Target, an HPt domain-containing protein from Legionella: MTNSSTPNPSKNAQIFVPEEDLPANEEDLFKLSSFLILDTSEAIKFTLTEDMLAETLTLMLDSLSDEVTKMKQFHAQGDWEKTQAMAHKIKGGCVYVGTIRMKMACQYFERYWKAGHTDLLEKLYQQVLDTIEESIILIEKWRNNKQNS

Starting antibody Fv, with heavy (HC) and light (LC) chains each numbered sequentially: VH: DVQLQESGPSLVKPSQTLSLTCSVTGDSIRNQLFSWIRKFPGNRLEYMGFVLNEDISDYNPSLKSRISITRDTSKNQYYLDLNSVTTEDTATYYCANNVKQYWGQGTLVTVSA VL: DIVLTQSPATLSVTPGNSVSLSCRASQSIHVFLHWYQQKSHESPRLLIKYANSLMSGIPSRFSGSGSGTDFTLSINSVETEDFGMYFCQQKLLVLYTFGGGTKLEIK

The predicted pose of the binder on its target:
């Protein structure tokens, strides 16, 4: 996986990602533990302060509830196109808050679908849901530590 | 193929430290959230806490003064230490990746004089 | 801290009848609630993720509903294999707290 797809952050949050940005081996689609769940050091470069990062993370948690609900609805309808489009939207928010693993999960799911593959879509979708859960833990841990300091 | 297995004593005396090991096979524990969860004789579940790495862990406030959850990535194991146990700590202890839903079989630990 | 209150503590049912189990959170957890079943001598089994998403392999007689603070697990036409403990777990705050459980037993 290359990181050369991160363009100028002054553009809109939706970044075109070429389909060839999938790992060479299909099993590597599920080896996300090499990516940090939350990188607040990188996120602060966008928000400039910890207080602004905390506010941005709170807004992200609120939007995730809506986005997860819609994504689940499309998944239940069997509509993979709309399901991955919600993952693409979630990915767009991840750049600003440093939720790297969730970003990669969304990217792999989106790109796998865009490449015309189908066999692993369900597993990739479940991986997105798992990384949302992990991200929420670390966001809350970071916010709680900040409030207590 | 991911498997978690608890190991450690089945009987601990009050005031001692309960030490359990979770051995993980089929995946690396690096950069993954691992938890200890226990079930009391009355069928209540308690989330005890989690570890991600040496810098990031958190514990149930009811246990925070006496619990530690640690890991050793070279052995692919993580650990529970619960100090100053009482008979109220008698429970079945599970290690788990509670996000991915990998659970150990559970190990009953009895705290008795 | 988020407290999850499950009711009733025990629910006696004749197989074939339908039941609803309640889980109430002390503050909004949006849709971040999971439901588990635990039978004797087994590890907990995830039934429902994110309030209403049924896990693969779980019978369709199970369903979940709710958001915010009030959540329901419904079992339509209870079967003998369904008896056991049911727990809700919140997935929003740092520590994944569980509700006190509901025991589903034969009437």
């Amino acid at each position: 996986m290359t990181n050369s797809s991160t363009p100028n952050p002054s553009k809109n949050a939706q970044i075109f990602v070429p389909e060839e940005d999938l790992p060479a081996n299909e099993e590597d689609l599920f080896k996300l533990s090499s990516f940090l769940i939350l990188d607040t050091s990188e996120a602060i470069k966008f928000t400039l302060t910890e207080d602004m990062l905390a506010e941005t993370l709170t807004l992200m948690l609120d939007s995730l509830s809506d986005e997860v609900t819609k994504m689940k609805q499309f998944h239940a309808q069997g509509d993979w196109e709309k399901t991955q489009a919600m993952a693409h939207k979630i990915k767009g928010g991840c750049v600003y808050v440093g939720t790297i693993r969730m970003k990669m999960a969304c990217q792999y799911f989106e790109r796998y679908w865009k490449a015309g593959h189908t066999d692993l879509l369900e597993k990739l979708y479940q991986q997105v849901l798992d990384t949302i859960e992990e991200s929420i833990i670390l966001i809350e841990k970071w916010r709680n530590n900040k409030q207590n300091s | 193929d991911v498997q978690l297995q608890e190991s450690g004593p089945s009987l601990v005396k009050p005031s001692q430290t309960l030490s359990l090991t979770c051995s993980v096979t089929g995946d690396s524990i690096r950069n993954q959230l691992f938890s200890w969860i226990r079930k009391f004789p009355g069928n209540r579940l308690e989330y005890m806490g989690f570890v991600l790495n040496e810098d990031i862990s958190d514990y149930n406030p009811s246990l925070k003064s006496r619990i530690s959850i640690t890991r050793d990535t070279s052995k692919n194991q993580y650990y529970l230490d619960l100090n100053s146990v009482t008979t109220e700590d008698t429970a079945t202890y599970y290690c788990a990746n509670n996000v991915k839903q990998y659970w150990g079989q559970g190990t009953l630990v009895t705290v008795s004089a | 801290d988020i407290v999850l209150t499950q009711s009733p503590a025990t629910l006696s049912v004749t197989p074939g009848n339908s039941v609803s189990l309640s889980c109430r959170a002390s503050q909004s957890i949006h849709v971040f609630l999971h439901w588990y079943q635990q039978k004797s001598h087994e590890s907990p089994r995830l039934l429902i993720k994110y309030a209403n998403s049924l896990m693969s392999g779980i019978p369709s007689r199970f369903s979940g509903s709710g958001s915010g603070t009030d959540f329901t697990l419904s079992i339509n036409s209870v079967e003998t294999e369904d008896f056991g403990m049911y727990f809700c777990q919140q997935k929003l705050l740092v520590l994944y707290t569980f509700g006190g459980g509901t025991k589903l037993e034969i009437k």

All structures here are computed, and every verdict on binding is a prediction from a modelled interface, not a measurement.

## Variant 1: HC R30T, N31T, V99Y

In the starting design, the first template, HC R30 grazed target S33, while HC N31 hydrogen-bonded to target S33 and R101. HC V99 lay against target D130, E133 and E134. The variant ranked far lower, with no reliable bound structure. Tyrosine may have been too bulky for valine's place, though any of the edits could have been responsible.

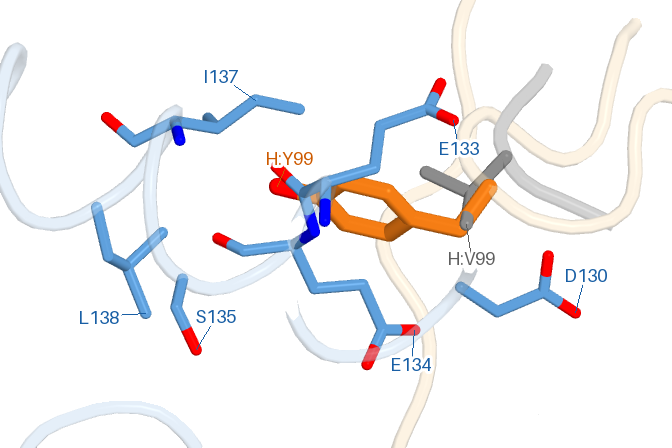
HC V99Y overlaid on the template's pose near target D130, E133 and E134, with the old side chain gray, the new one orange and target residues blue. Here and below, any dashes link polar atoms that lie close in one sampled model; the description keeps to bonds found in a majority of the models.

## Variant 2: HC N31V, LC L92I, L93Y

HC N31 was the polar partner of target S33, and both LC leucines brushed target E140. Predicted binding was greatly impaired, and the complex could not be modelled with confidence. Valine, like threonine, branches close to the backbone and may have crowded HC 31.

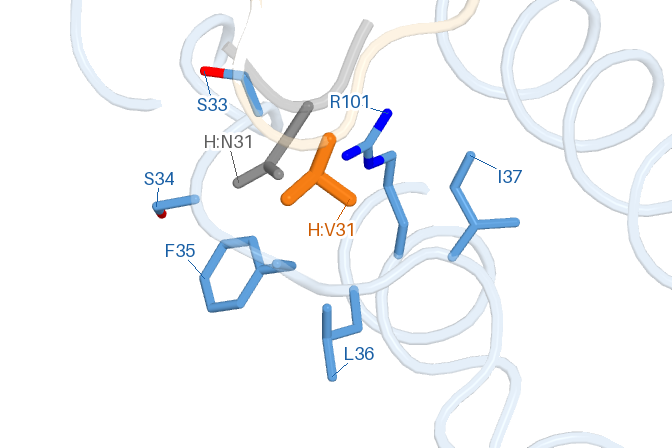
HC N31V near target S33 and R101.

## Variant 3: HC N31E, K100M, LC N52A

Besides HC N31, these edits replaced HC K100, which just reached target D130, and LC N52, which hydrogen-bonded to target K72. The modelled interaction became much weaker, leaving no dependable pose. Losing a positive charge beside an acidic patch, or the bond to the target lysine, could each have contributed.

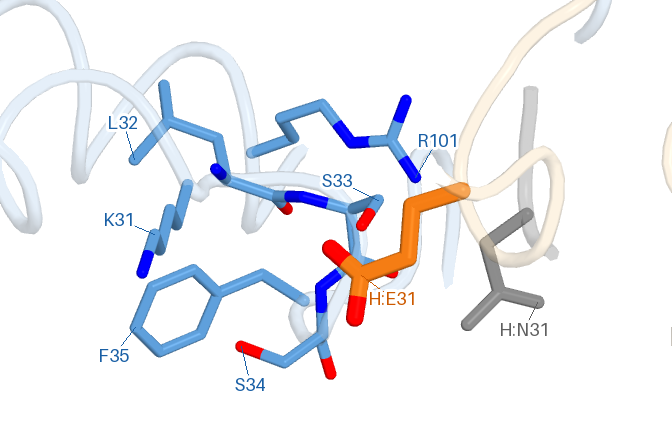
HC N31E overlaid on the template's pose near target S33 and R101.

## Variant 4: HC I56W, LC Y50D, V94Q

HC I56 skimmed target L138, and LC V94 touched target K141. LC Y50 lay against target V68, K72 and L129, hydrogen-bonding to the last two. The variant ranked far below the template and found no convincing placement. Losing the tyrosine was a plausible cause, since aspartate cannot cover the surface that an aromatic ring does.

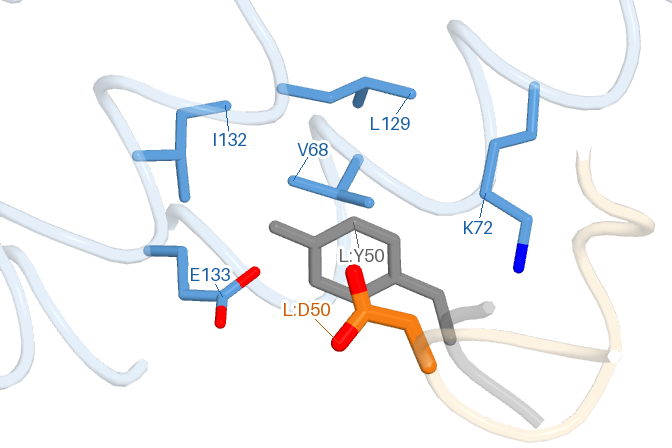
LC Y50D overlaid on the template's pose near target V68, K72 and L129.

## Variant 5: LC H30S, K91S

LC H30 rested on target S65, and LC K91 formed a salt bridge with target E133. The variant was predicted to bind more tightly and became the template. LC S91 hydrogen-bonded to target E133, LC S30 kept only light contact, and LC Y50 gained a hydrogen bond to target D130. The smaller side chains may have let the LC settle more comfortably, outweighing the lost salt bridge.

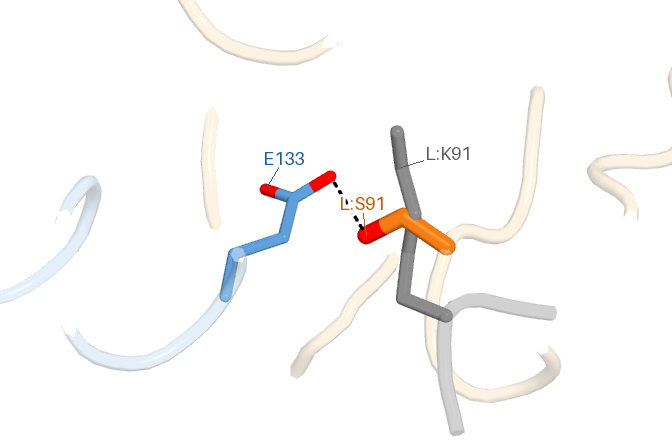
LC K91S beside target E133.

## Variant 6: HC D58T, LC N52T

Both original residues engaged target lysines: HC D58 through a salt bridge to K141, and LC N52 through a hydrogen bond to K72. The modelled interaction weakened sharply, and no trustworthy pose emerged. Threonine is polar, but perhaps too short to replace these contacts.

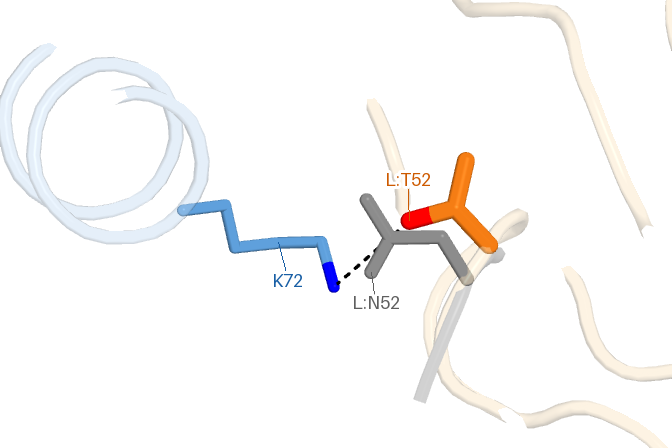
LC N52T beside target K72.

## Variant 7: HC L33Q, LC N52E

HC L33 sat against the target's hydrophobic patch around I37 and L138, and LC N52 bonded to target K72. This pair ranked much lower, without a credible complex. A polar amide probably suited the patch poorly, and offering the lysine an opposite charge did not rescue the variant.

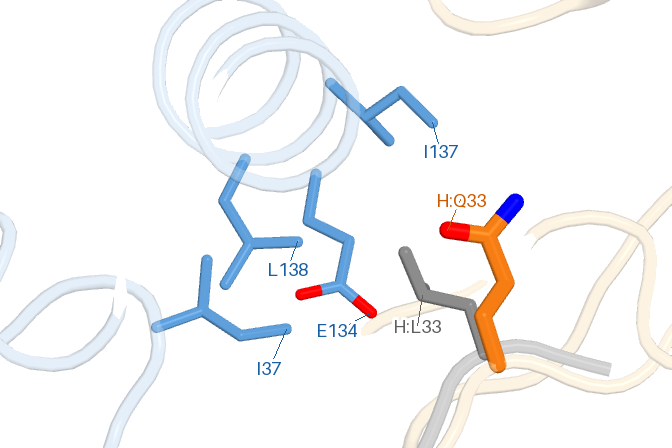
HC L33Q overlaid on the template's pose near target I37, E134, I137 and L138.

## Variant 8: HC R30H, L52R

HC R30 had marginal contact with target S33, while HC L52 leaned on target L138. Binding was predicted to be far weaker, and the pose was uncertain. The likelier cause was arginine, which would bring a charge onto a nonpolar surface.

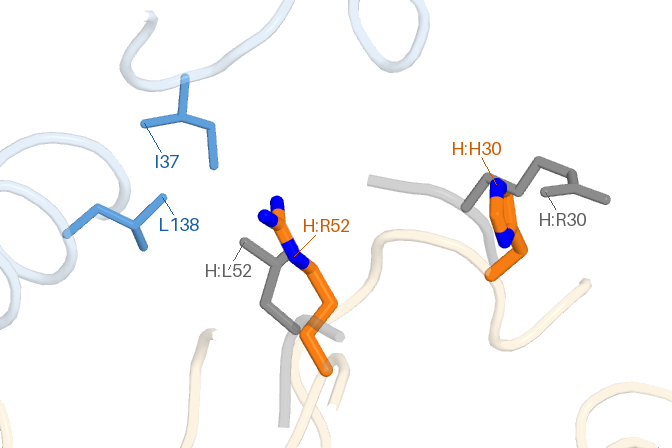
HC L52R and R30H, with target I37 and L138.

## Variant 9: HC N31G, K100R, LC V94H

HC N31 bonded to target S33 and R101, HC K100 grazed target D130, and LC V94 lay against target E140 and K141. The variant ranked higher, and all three edits were carried forward.

HC G31 kept the backbone hydrogen bond to target R101, which needs no side chain. HC R100 formed salt bridges with target D130 and E134, despite the like charge of target R101 nearby. LC H94 hydrogen-bonded to target N144 and, through its backbone, to E140. These gains probably outweighed the losses, which included the HC D58 salt bridge, but no edit was tested alone.

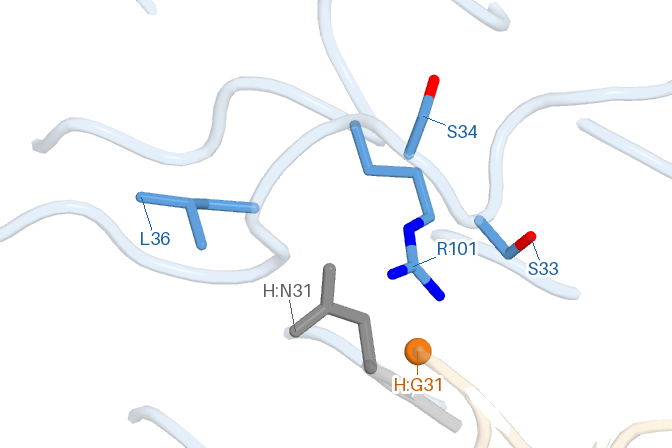
HC N31G near target S33 and R101.

## Variant 10: HC D55E, LC Y96W

HC D55 had no lasting target contact, whereas LC Y96 hydrogen-bonded to target E133 and touched I137. The edits were predicted to impair binding. HC E55 stayed out of contact, and LC W96 only skimmed those two target residues, suggesting that the larger ring fitted less well.

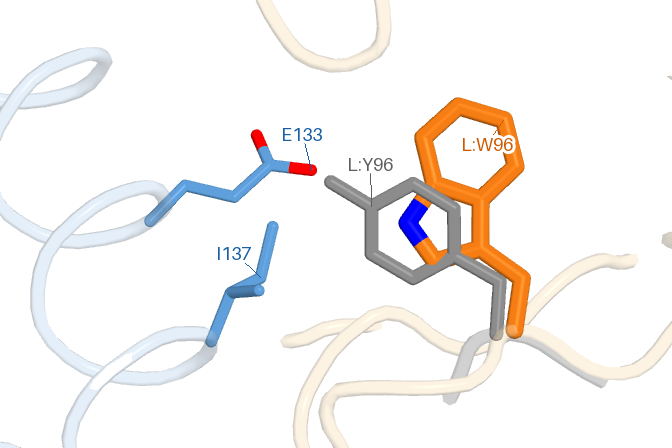
LC Y96W beside target E133 and I137.

## Variant 11: HC G31V, L52D

HC G31 made a backbone bond to target R101, and HC L52 covered target I37. The modelled interaction got much weaker. HC V31 kept the bond and touched target S33. HC D52 traded its hydrophobic contact for a salt bridge with target K141, which lost its hydrogen bond to HC S57. That trade was probably unfavorable, though valine at HC 31 had also appeared in an earlier loss.

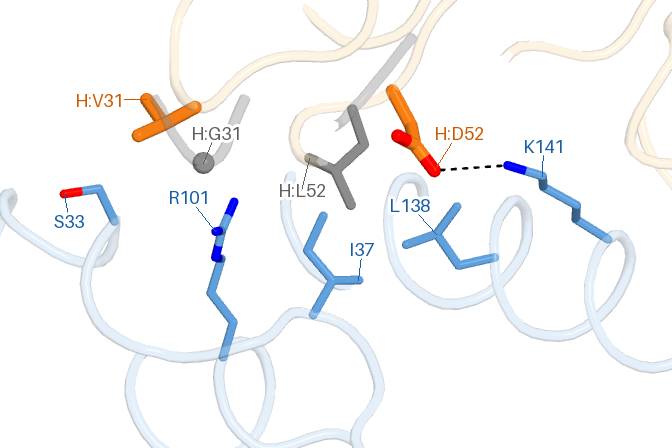
HC G31V and L52D, with target S33, I37, R101 and K141.

## Variant 12: HC L33I, V99I

HC L33 contacted target I37, E134 and L138, and HC V99 lay along target D130, E133 and E134. Predicted binding improved, making this the new template. Both isoleucines kept the same partners, so the contacts did not explain the gain. A subtly closer fit was one possibility.

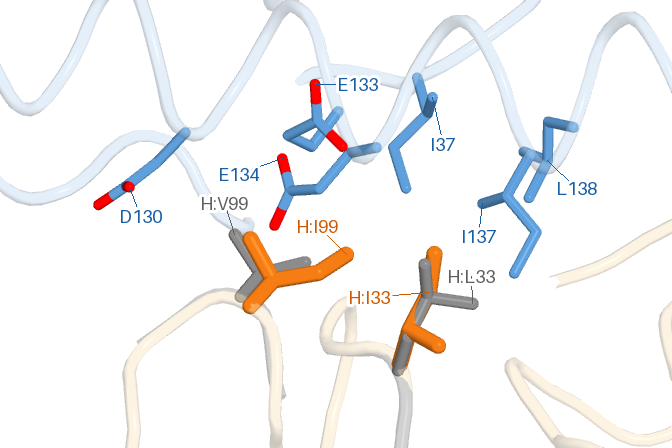
HC L33I and V99I, with target I37, D130, E133, E134 and L138.

## Variant 13: HC Q32R, L52Y, D58S

HC Q32 brushed target S33, HC L52 covered target I37 and L138, and HC D58 touched target K141. The variant ranked lower. All three positions kept their partners, but HC R32 approached target R101, and HC I56 lost contact with target K141. Charge repulsion or the bulkier tyrosine may have been the cost.

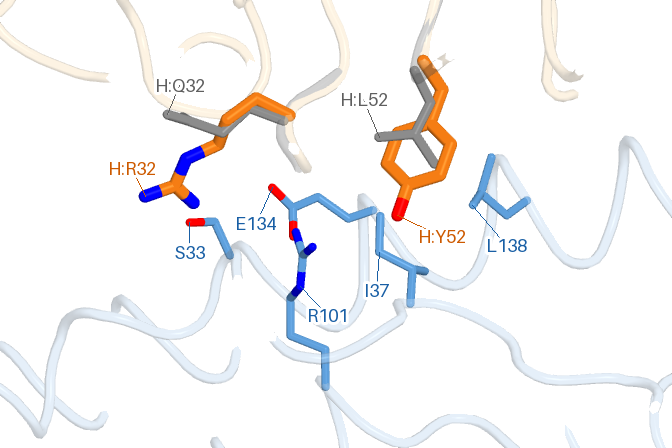
HC L52Y and Q32R, with target S33, I37, R101 and L138.

## Variant 14: HC Q32R, N98L

HC Q32 had only a glancing contact with target S33, and HC N98 had no steady partner. Predicted binding was essentially unchanged, and the template was kept. HC R32 settled against target S33, while HC L98 stayed out of contact. Arginine therefore seemed tolerable here, pointing toward HC L52Y or D58S in the previous loss.

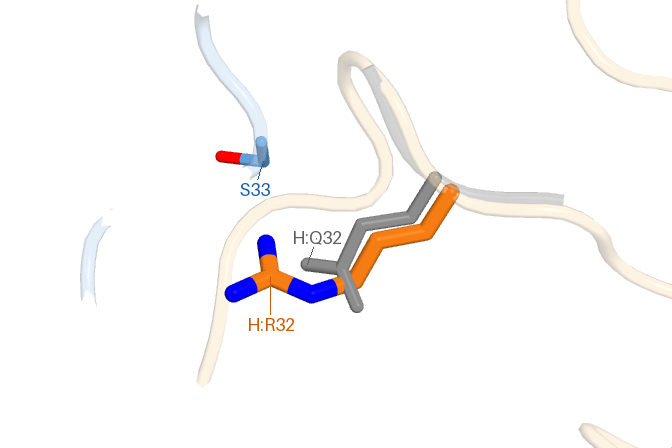
HC Q32R beside target S33.

## Variant 15: HC I56F, S57V, I99L

HC I56 touched target L138 and K141, HC S57 grazed that lysine, and HC I99 lay along target D130, E133 and E134. The variant was predicted to bind more weakly. Yet HC F56 also reached target W142, HC V57 made a backbone bond to target K141, and HC L99 kept its partners. The contacts left the loss unexplained, though side-chain shape may have mattered.

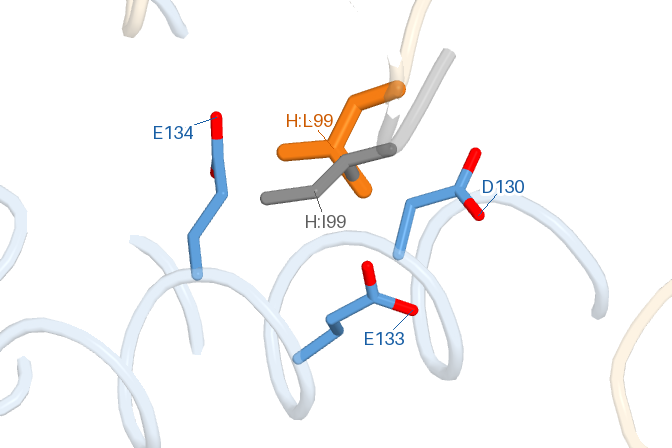
HC I99L beside target D130, E133 and E134.

## Variant 16: HC L52Y, LC Y96I

HC L52 covered target I37 and L138, and LC Y96 rested on target I137. The modelled interaction weakened. Both replacements kept those contacts, and HC Y52 added a hydrogen bond to the backbone of target I37. No lost contact accounted for the result, but every replacement at either position had come in a lower-ranking variant, suggesting that the original shapes fitted better.

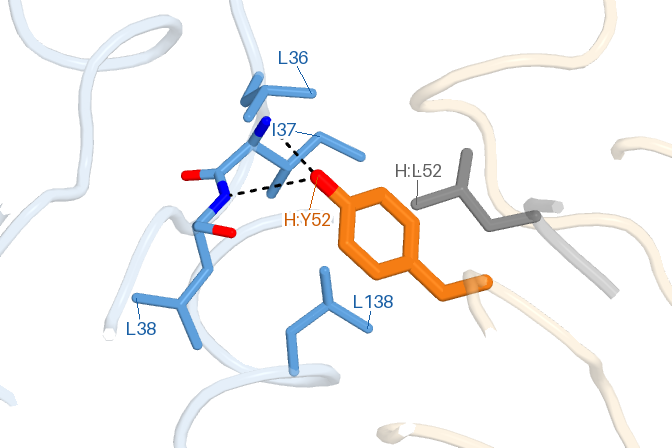
HC L52Y beside target I37 and L138.

## Variant 17: HC S57D, R100M, LC Y96W

HC S57 skimmed target K141, HC R100 formed a salt bridge with target E134, and LC Y96 touched target I137. The variant ranked far lower. HC D57 made a backbone bond to target K141 and LC W96 contacted target E133 and I137, but HC M100 had no steady partner. HC I33, I56 and I99 also lost contacts. Removing the arginine's charge probably contributed, alongside a tryptophan already seen in a weaker variant.

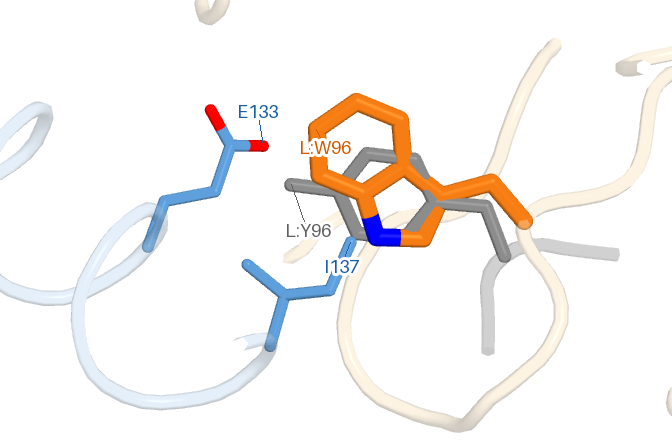
LC Y96W beside target E133 and I137.

## What the predictions favor

Variant 12 was the best design, ranking far above the start with a confidently modelled interface. It carried HC N31G, L33I, V99I and K100R, plus LC H30S, K91S and V94H.

Final sequence: VH: DVQLQESGPSLVKPSQTLSLTCSVTGDSIRGQIFSWIRKFPGNRLEYMGFVLNEDISDYNPSLKSRISITRDTSKNQYYLDLNSVTTEDTATYYCANNIRQYWGQGTLVTVSA VL: DIVLTQSPATLSVTPGNSVSLSCRASQSISVFLHWYQQKSHESPRLLIKYANSLMSGIPSRFSGSGSGTDFTLSINSVETEDFGMYFCQQSLLHLYTFGGGTKLEIK

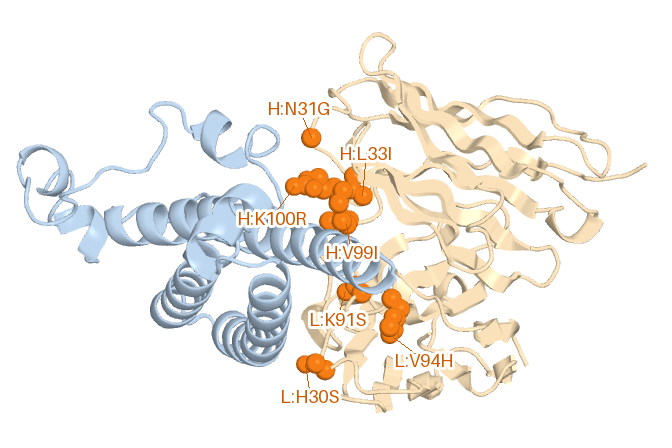
The final complex, with the target pale blue, the binder pale orange and side chains that differ from the start as orange spheres.

Because edits always came in groups, preferences at single positions remain inferences. Over target I37, I137 and L138, the predictions favor nonpolar cover: isoleucine at HC 33 and 56, leucine at HC 52, and the rings of HC F50 and LC Y96.

Along target D130, E133 and E134, they favor isoleucine at HC 99, positive charge at HC 100 and LC 49, and a small hydrogen-bond donor at LC 91. Around target K72, they favor keeping LC Y50 and N52. At the edges, glycine at HC 31 suffices for the bond to target R101, and histidine at LC 94 suits the region near target E140.

The predictions argue against polar or charged residues at HC 33 and 52, threonine, valine or glutamate at HC 31, methionine at HC 100, and tryptophan at LC 96. An added salt bridge or hydrogen bond did not by itself signal tighter predicted binding.